# Designing a minibinder for cytochrome c

Our target is a cytochrome c from Pseudomonadota: MRLKTHFCTTALIALSASLLACQEPAEPEAPVPGRWYTATQASSGEGLFQAHCASCHGDRAQGLAEDWRKTDADGNYPPPPLNGSAHAWHHPMAVLQRTIVNGGAPVSGVMPGFGETLSEAEVRAVIAYFQSLWADETYARWQEINAR

We start from this 70-residue minibinder: SKENYEEAMEEFLERVQKELDKKQPELSKEEKENIKKLAKKRAKKMGLKTAEELAKWFEEYKEEIIFQIR

Co-folded model of the target and the binder:
Amino acid sequence: MRLKTHFCTTALIALSASLLACQEPAEPEAPVPGRWYTATQASSGEGLFQAHCASCHGDRAQGLAEDWRKTDADGNYPPPPLNGSAHAWHHPMAVLQRTIVNGGAPVSGVMPGFGETLSEAEVRAVIAYFQSLWADETYARWQEINAR
Amino acid sequence: SKENYEEAMEEFLERVQKELDKKQPELSKEEKENIKKLAKKRAKKMGLKTAEELAKWFEEYKEEIIFQIR
């Protein structure tokens, strides 16, 4: 019986490396309740939005035109709000992503494409930011469209 | 031909009209006409000349077309 105690003491020296096992990686951040994104994604997305999007869409994605439904003299529409008050909630995630990646080029539009500027994760972060401005009711409508 | 192009464009704009009526019924007639004018202008700028080209473009990008992606 004493020999087991001495062997356990030697195993405690080997178990000193097990103190490193108590340093498990931090748990992944949970999504914002009822949303797909984390608070960190929305926060990092805000920074990217300010750098790449806000000059046309407004700092709070409110749009810059007095009335986004009205065309200019050339028949073009202004950059719309992305805060849920215009059409962005009609688009499933895949459409939101490809619109940012490609810009307006596929439809002869003038919005720049960001596929060479932003990674896929950064594009998702930008979307997380402007979706974070959507009322829960608007997000729920989008969620139904997105699930189809 | 020019006649075939005009017929192809009319068919395309009818598809745009039907999709607008389905997805955005709240828009006024004037608003829908403005969207169709822009769609026609953009189709021309894209160099789309045949019914097949217009139909393929519409099927691929109808969301962007009817929601006026800038």

Let's get to know the site, which is mostly loops. One stretch of the target presents Y77, P78 and P79, and another runs from G104 to M111. Between them in sequence come histidines H87, H90 and H91, then the helical residues V95, R98 and T99. The binder meets this surface mainly with its second and third helices and its tail.

Every structure and outcome here is a computer prediction, untested by experiment. We make each variant from the best design so far, the parent, and compare the two.

## 1. M46Q/R70F

We begin with M46Q/R70F, and predicted affinity stays about level, so we keep the starting design. Binder M46 rests against target P106 and S108, whereas glutamine hydrogen-bonds to S108 and the backbone of A105 and P106. In the tail, R70's backbone bonds to target V110 and M111 give way to phenylalanine packing among hydrophobic residues. The effects may cancel, or both may be small.

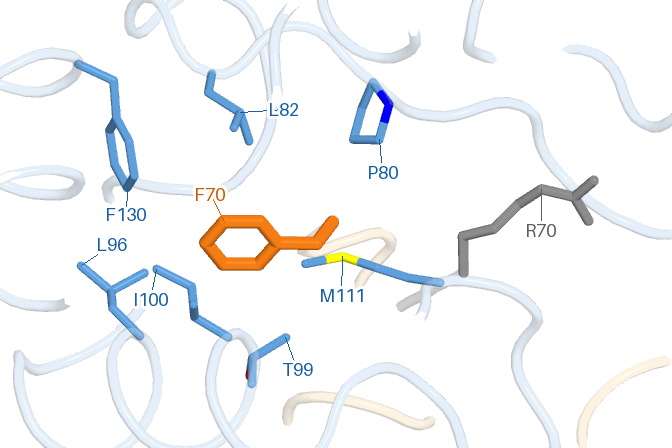
R70F near target L82, L96, I100 and F130, with the old binder overlaid on the new pose (old side chain gray, new orange, target blue). In every panel, a dashed line is a polar contact in that particular model; the text counts only contacts that most of the models share.

## 2. Y61S/R70H

Y61S/R70H is predicted to diminish binding. Binder Y61 covers target P106 and V107, but serine hardly reaches P106. H70 still touches target P79 and M111, yet lacks R70's backbone hydrogen bonds. Either loss could be responsible.

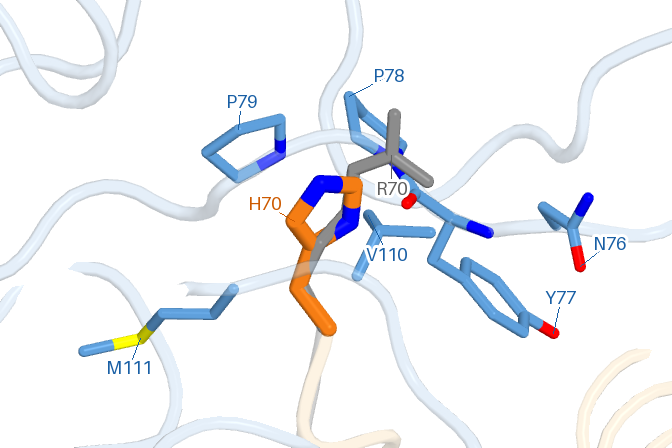
R70H beside target P79, V110 and M111.

## 3. E63F

With E63F, in helix 3, predicted affinity hardly moves, and the parent stays. Glutamate's hydrogen bond to target H91 is exchanged for packing against H91, P92 and V95, apparently an even trade.

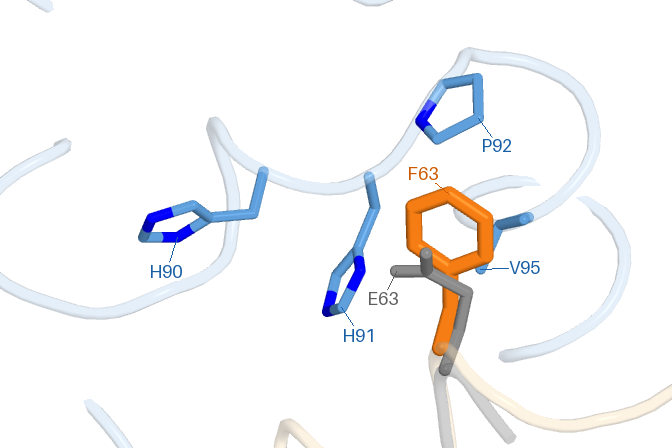
E63F beside target H91, P92 and V95.

## 4. E64A

Next door we try E64A, and predicted affinity falls sharply. Binder E64 forms a salt bridge with target R98 and leans on V107. With alanine, the binder cannot be placed reliably, which suggests that the charge pair anchors it.

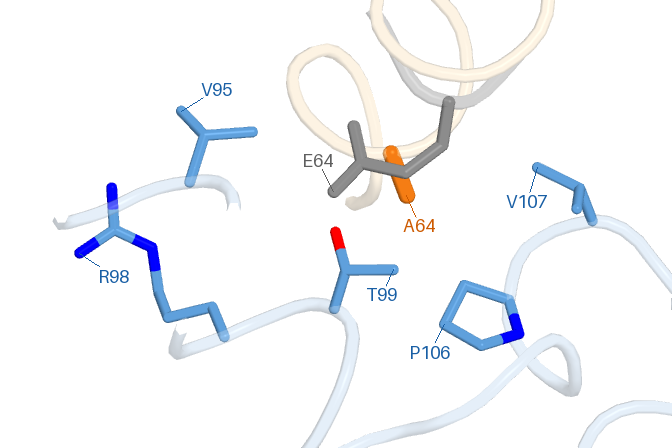
E64A with target R98 and V107.

## 5. E64S

E64S is also predicted to diminish binding greatly, again leaving the binder's position uncertain. Serine is polar, but short and uncharged, so a hydroxyl seems no substitute for a carboxylate that reaches target R98.

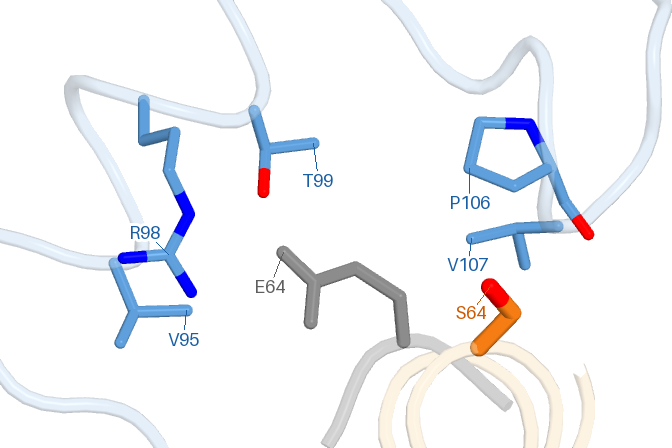
E64S with target R98 and V107.

## 6. E31Y

Over in helix 2, E31Y lowers predicted affinity. Glutamate only grazes target R69 and Y77, while tyrosine settles against both, and binder I35 loses its contact with Y77. The contacts give no clear cause, but notice that added packing need not help.

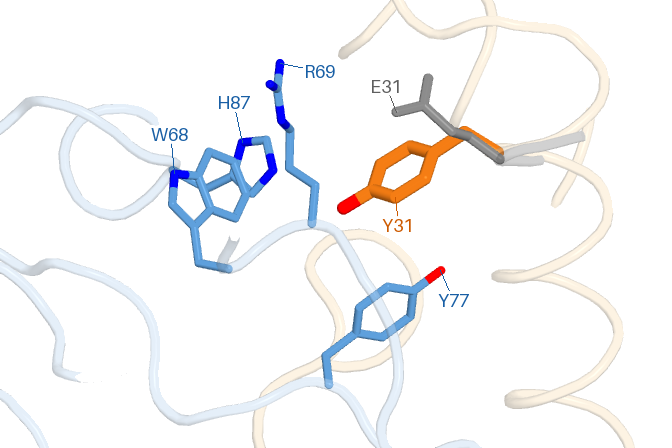
E31Y near target R69 and Y77.

## 7. K45P

K45P brings a steep fall in predicted affinity. Binder K45 merely brushes target S108, which cannot explain why the variant has no dependable placement. Proline generally disrupts helices, though losing the lysine may matter in itself.

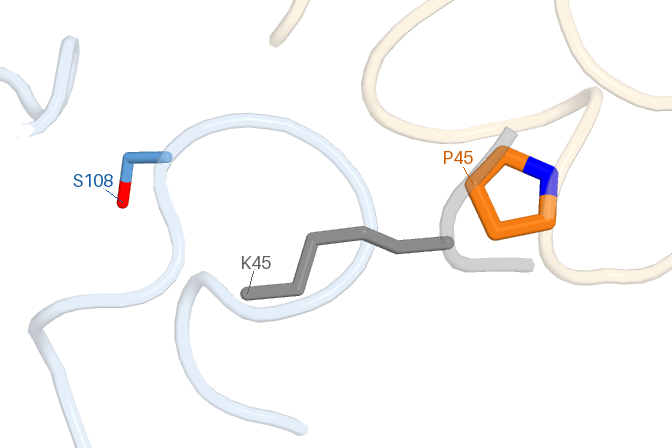
K45P with target S108.

## 8. E63Q

E63Q is predicted to boost binding, and this variant becomes the parent. Glutamine keeps the hydrogen bond to target H91, adds one to the backbone of H90 and lies against V95, although binder I35 leaves target Y77. An amide can donate hydrogen bonds where a charged carboxylate or a phenyl ring cannot, which plausibly explains the gain.

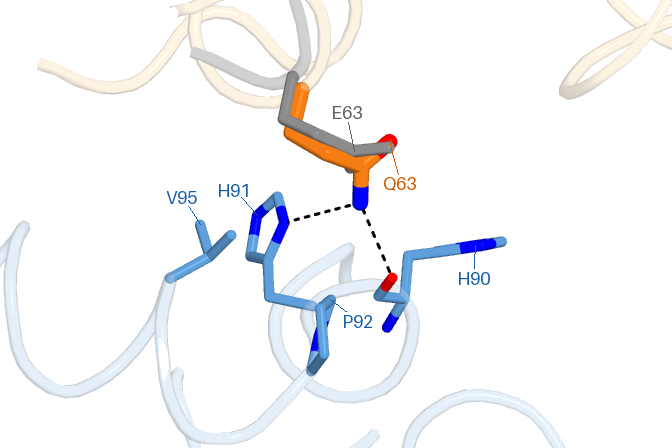
E63Q beside target H90, H91 and V95.

## 9. M46F/E64K

Predicted affinity plunges with M46F/E64K. No reliable arrangement emerges, so we cannot tell whether F46 keeps methionine's packing on target P106 and S108. Lysine puts a positive charge where E64 pairs with target R98, a likely problem given the earlier substitutions there, but F46 may contribute.

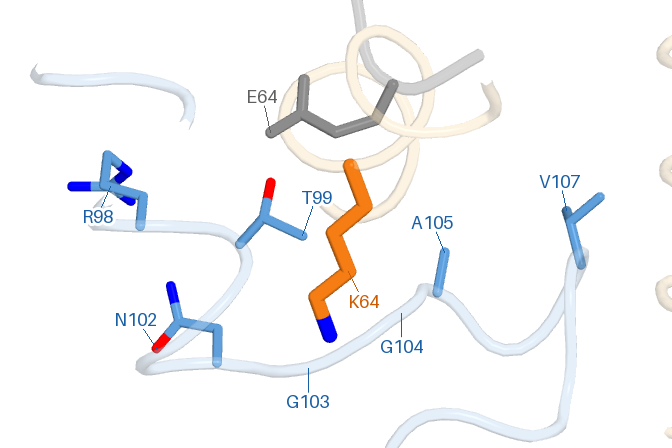
E64K with target R98, T99 and V107.

## 10. Q63E/R70D

Q63E/R70D is predicted to diminish binding severely. Returning to glutamate removes the bond to target H90. Meanwhile D70 finds no lasting partner, where R70 packs against target P78, P79 and V110 and pairs with the backbone of V110 and M111. The size of the fall suggests that releasing the tail adds to the cost of the reversal.

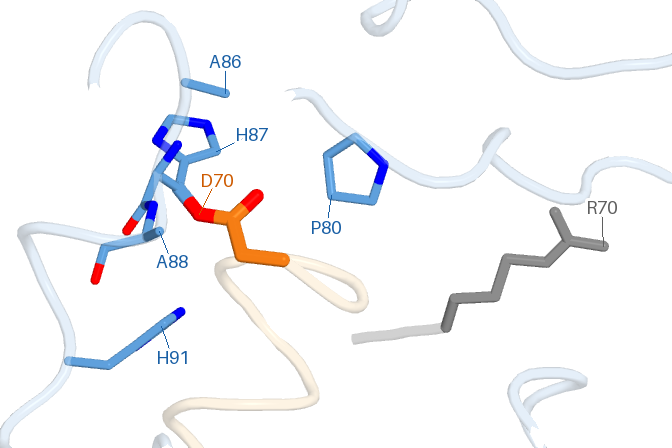
R70D near target P80, H87 and H91, with the old binder overlaid on the new pose.

## 11. K45Y

With K45Y, predicted affinity falls a long way. As with proline, the binder has no trustworthy placement, so helix breaking alone is an unlikely explanation for this position. Perhaps lysine's charge matters; its faint contact with target S108 does not tell us.

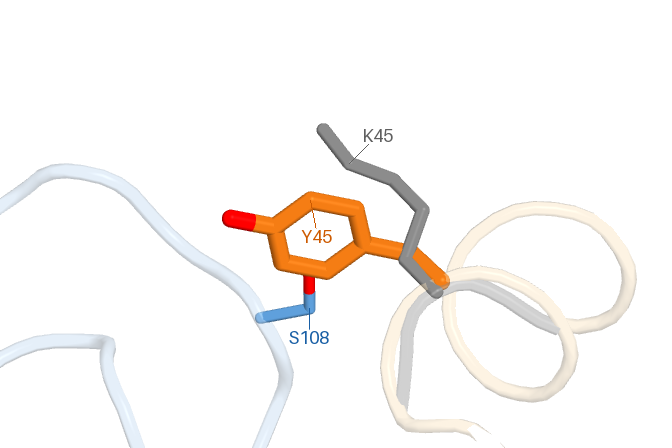
K45Y near target S108, with the variant overlaid on the parent's pose.

## 12. W57I

W57I reduces predicted affinity. Tryptophan hydrogen-bonds to the backbone of target P106 and rests on V107, while isoleucine scarcely meets P106. This spot seems to reward the indole's combination of a broad surface and an NH donor.

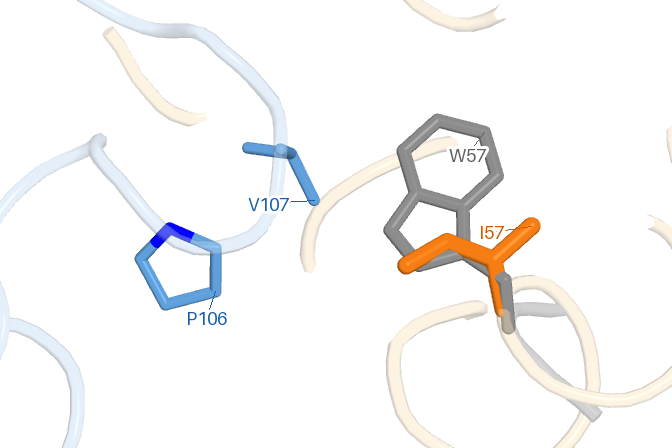
W57I beside target P106 and V107.

## 13. W57F/Y61D

For W57F/Y61D, we get a large predicted loss of binding. Both original aromatics contact target P106 and V107, and without them the binder's placement is unresolved. Phenylalanine lacks the indole donor, and aspartate brings charge to a nonpolar patch, but we cannot apportion the blame.

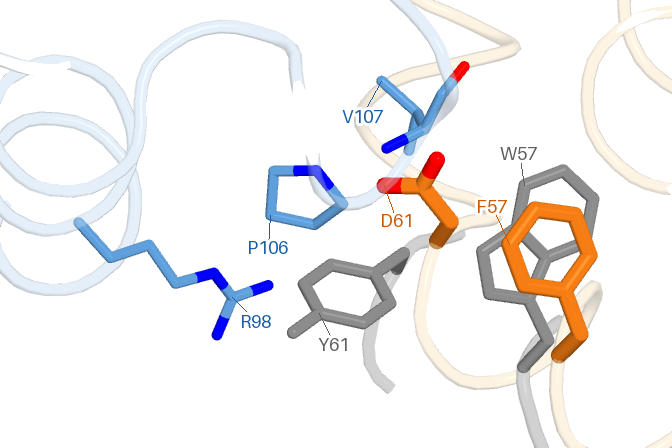
W57F/Y61D near target R98, P106 and V107, with the variant overlaid on the parent's pose.

## 14. M46Q

Now take M46Q alone: predicted affinity rises, and we carry it forward with E63Q. Methionine's packing is replaced by hydrogen bonds to target S108 and the backbone of A105 and P106. Binder R42 and K45 also gain contacts with target S108. An amide appears to suit this loop's available polar groups, and R70F may have masked that benefit in variant 1, though the parent differs.

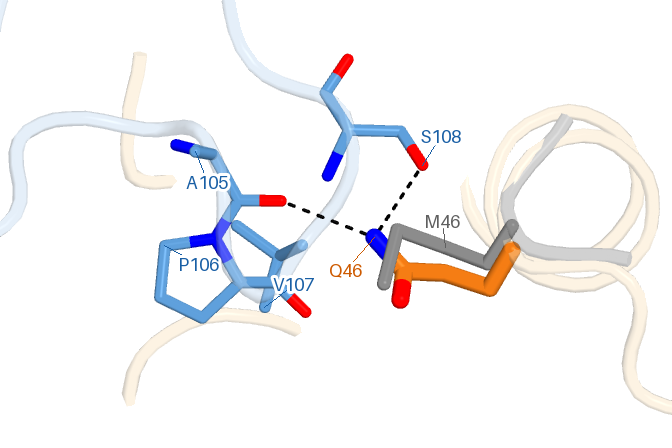
M46Q beside target A105, P106 and S108.

## 15. R42Q

R42Q is predicted to diminish binding. Glutamine preserves arginine's contacts with target V107 and S108, so the local picture offers no explanation. Farther off, binder R70 loses target P79 while binder Q24 gains a hydrogen bond to target H87, perhaps reflecting a small shift.

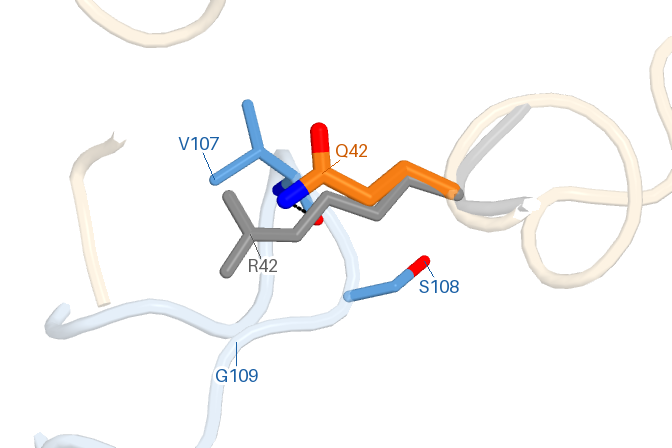
R42Q beside target V107, S108 and G109.

## 16. E64D/Q68L

Predicted affinity falls with E64D/Q68L. Aspartate retains the salt bridge to target R98, and leucine, like glutamine, sits against target Y77. Binder Q63, however, slips off target V95. The shorter acid might tug helix 3 out of place, but neither substitution is tested alone.

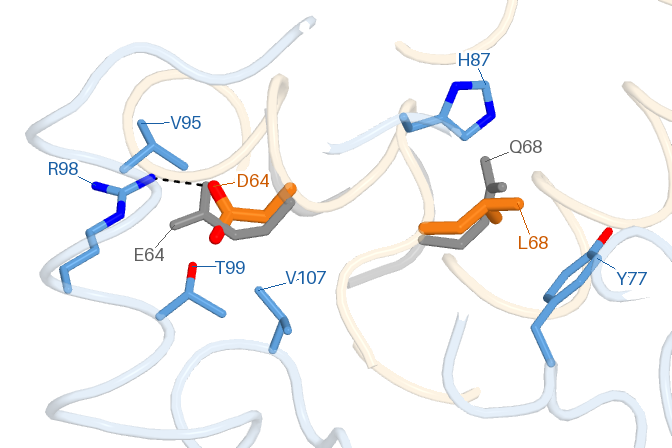
E64D/Q68L with target Y77, V95 and R98.

## 17. Q24L/Q68H

Q24L/Q68H is predicted to boost binding, and we keep both substitutions. Binder Q24 only skims target H87 in the parent, whereas leucine packs against it. Binder H68 holds on to target Y77 and also reaches H87. Better coverage of that histidine probably helps, with the credit belonging to the pair.

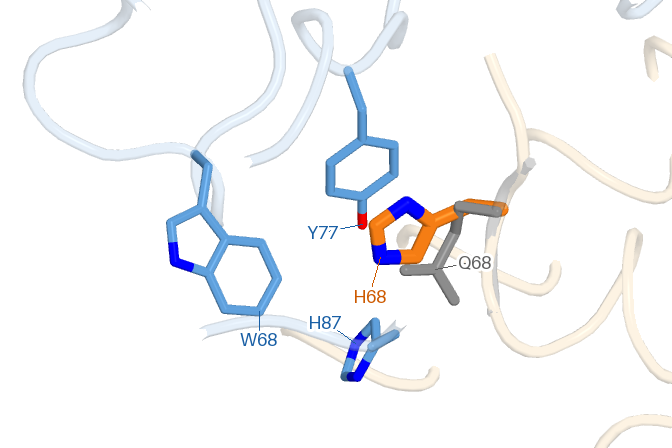
Q68H beside target W68, Y77 and H87.

## What this target wants

Our best design carries Q24L/M46Q/E63Q/Q68H. Its predicted affinity is far above that of the start, and its interface is modelled with confidence.

Here is its sequence: SKENYEEAMEEFLERVQKELDKKLPELSKEEKENIKKLAKKRAKKQGLKTAEELAKWFEEYKQEIIFHIR

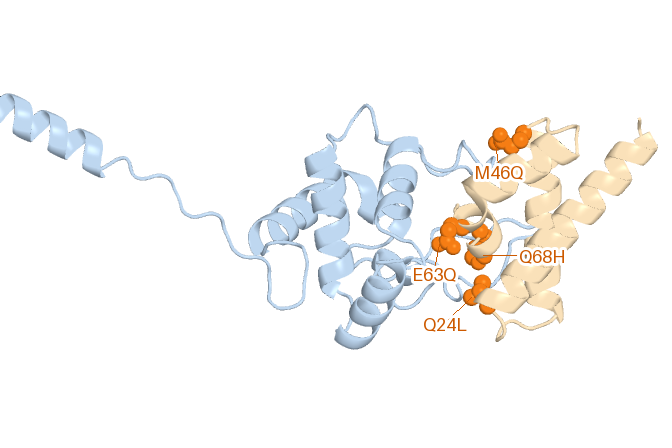
The final complex, with the target pale blue, the binder pale orange and side chains that differ from the start as orange spheres.

So what do the predictions favor? First, they favor an acid at binder position 64, facing target R98. Glutamate is the best-supported choice, and every variant lacking an acid there suffers a large predicted loss.

Second, the target loop from A105 to S108 seems to want both nonpolar cover and hydrogen bonds. Binder W57 and Y61 supply aromatic surfaces, while Q46 reaches the backbone with an amide. Similar chemistry suits binder Q63 beside target H90 and H91. At both 46 and 63, glutamine improves predicted binding as a single substitution.

Third, the predictions favor packing around target Y77 and the histidines, supplied by binder L24 and H68 together, alongside L38 and F67, which we never vary. Arginine at binder position 70 accompanies backbone pairing with target V110 and M111, although phenylalanine may be tolerated with different contacts.

Finally, they argue against shrinking the binder's aromatics at 57 and 61, ending its tail with aspartate, or placing tyrosine at 31, though the evidence at 61 and 70 comes from paired substitutions. They also favor keeping binder R42 and K45, whose replacement costs more predicted affinity than their contacts would lead us to expect.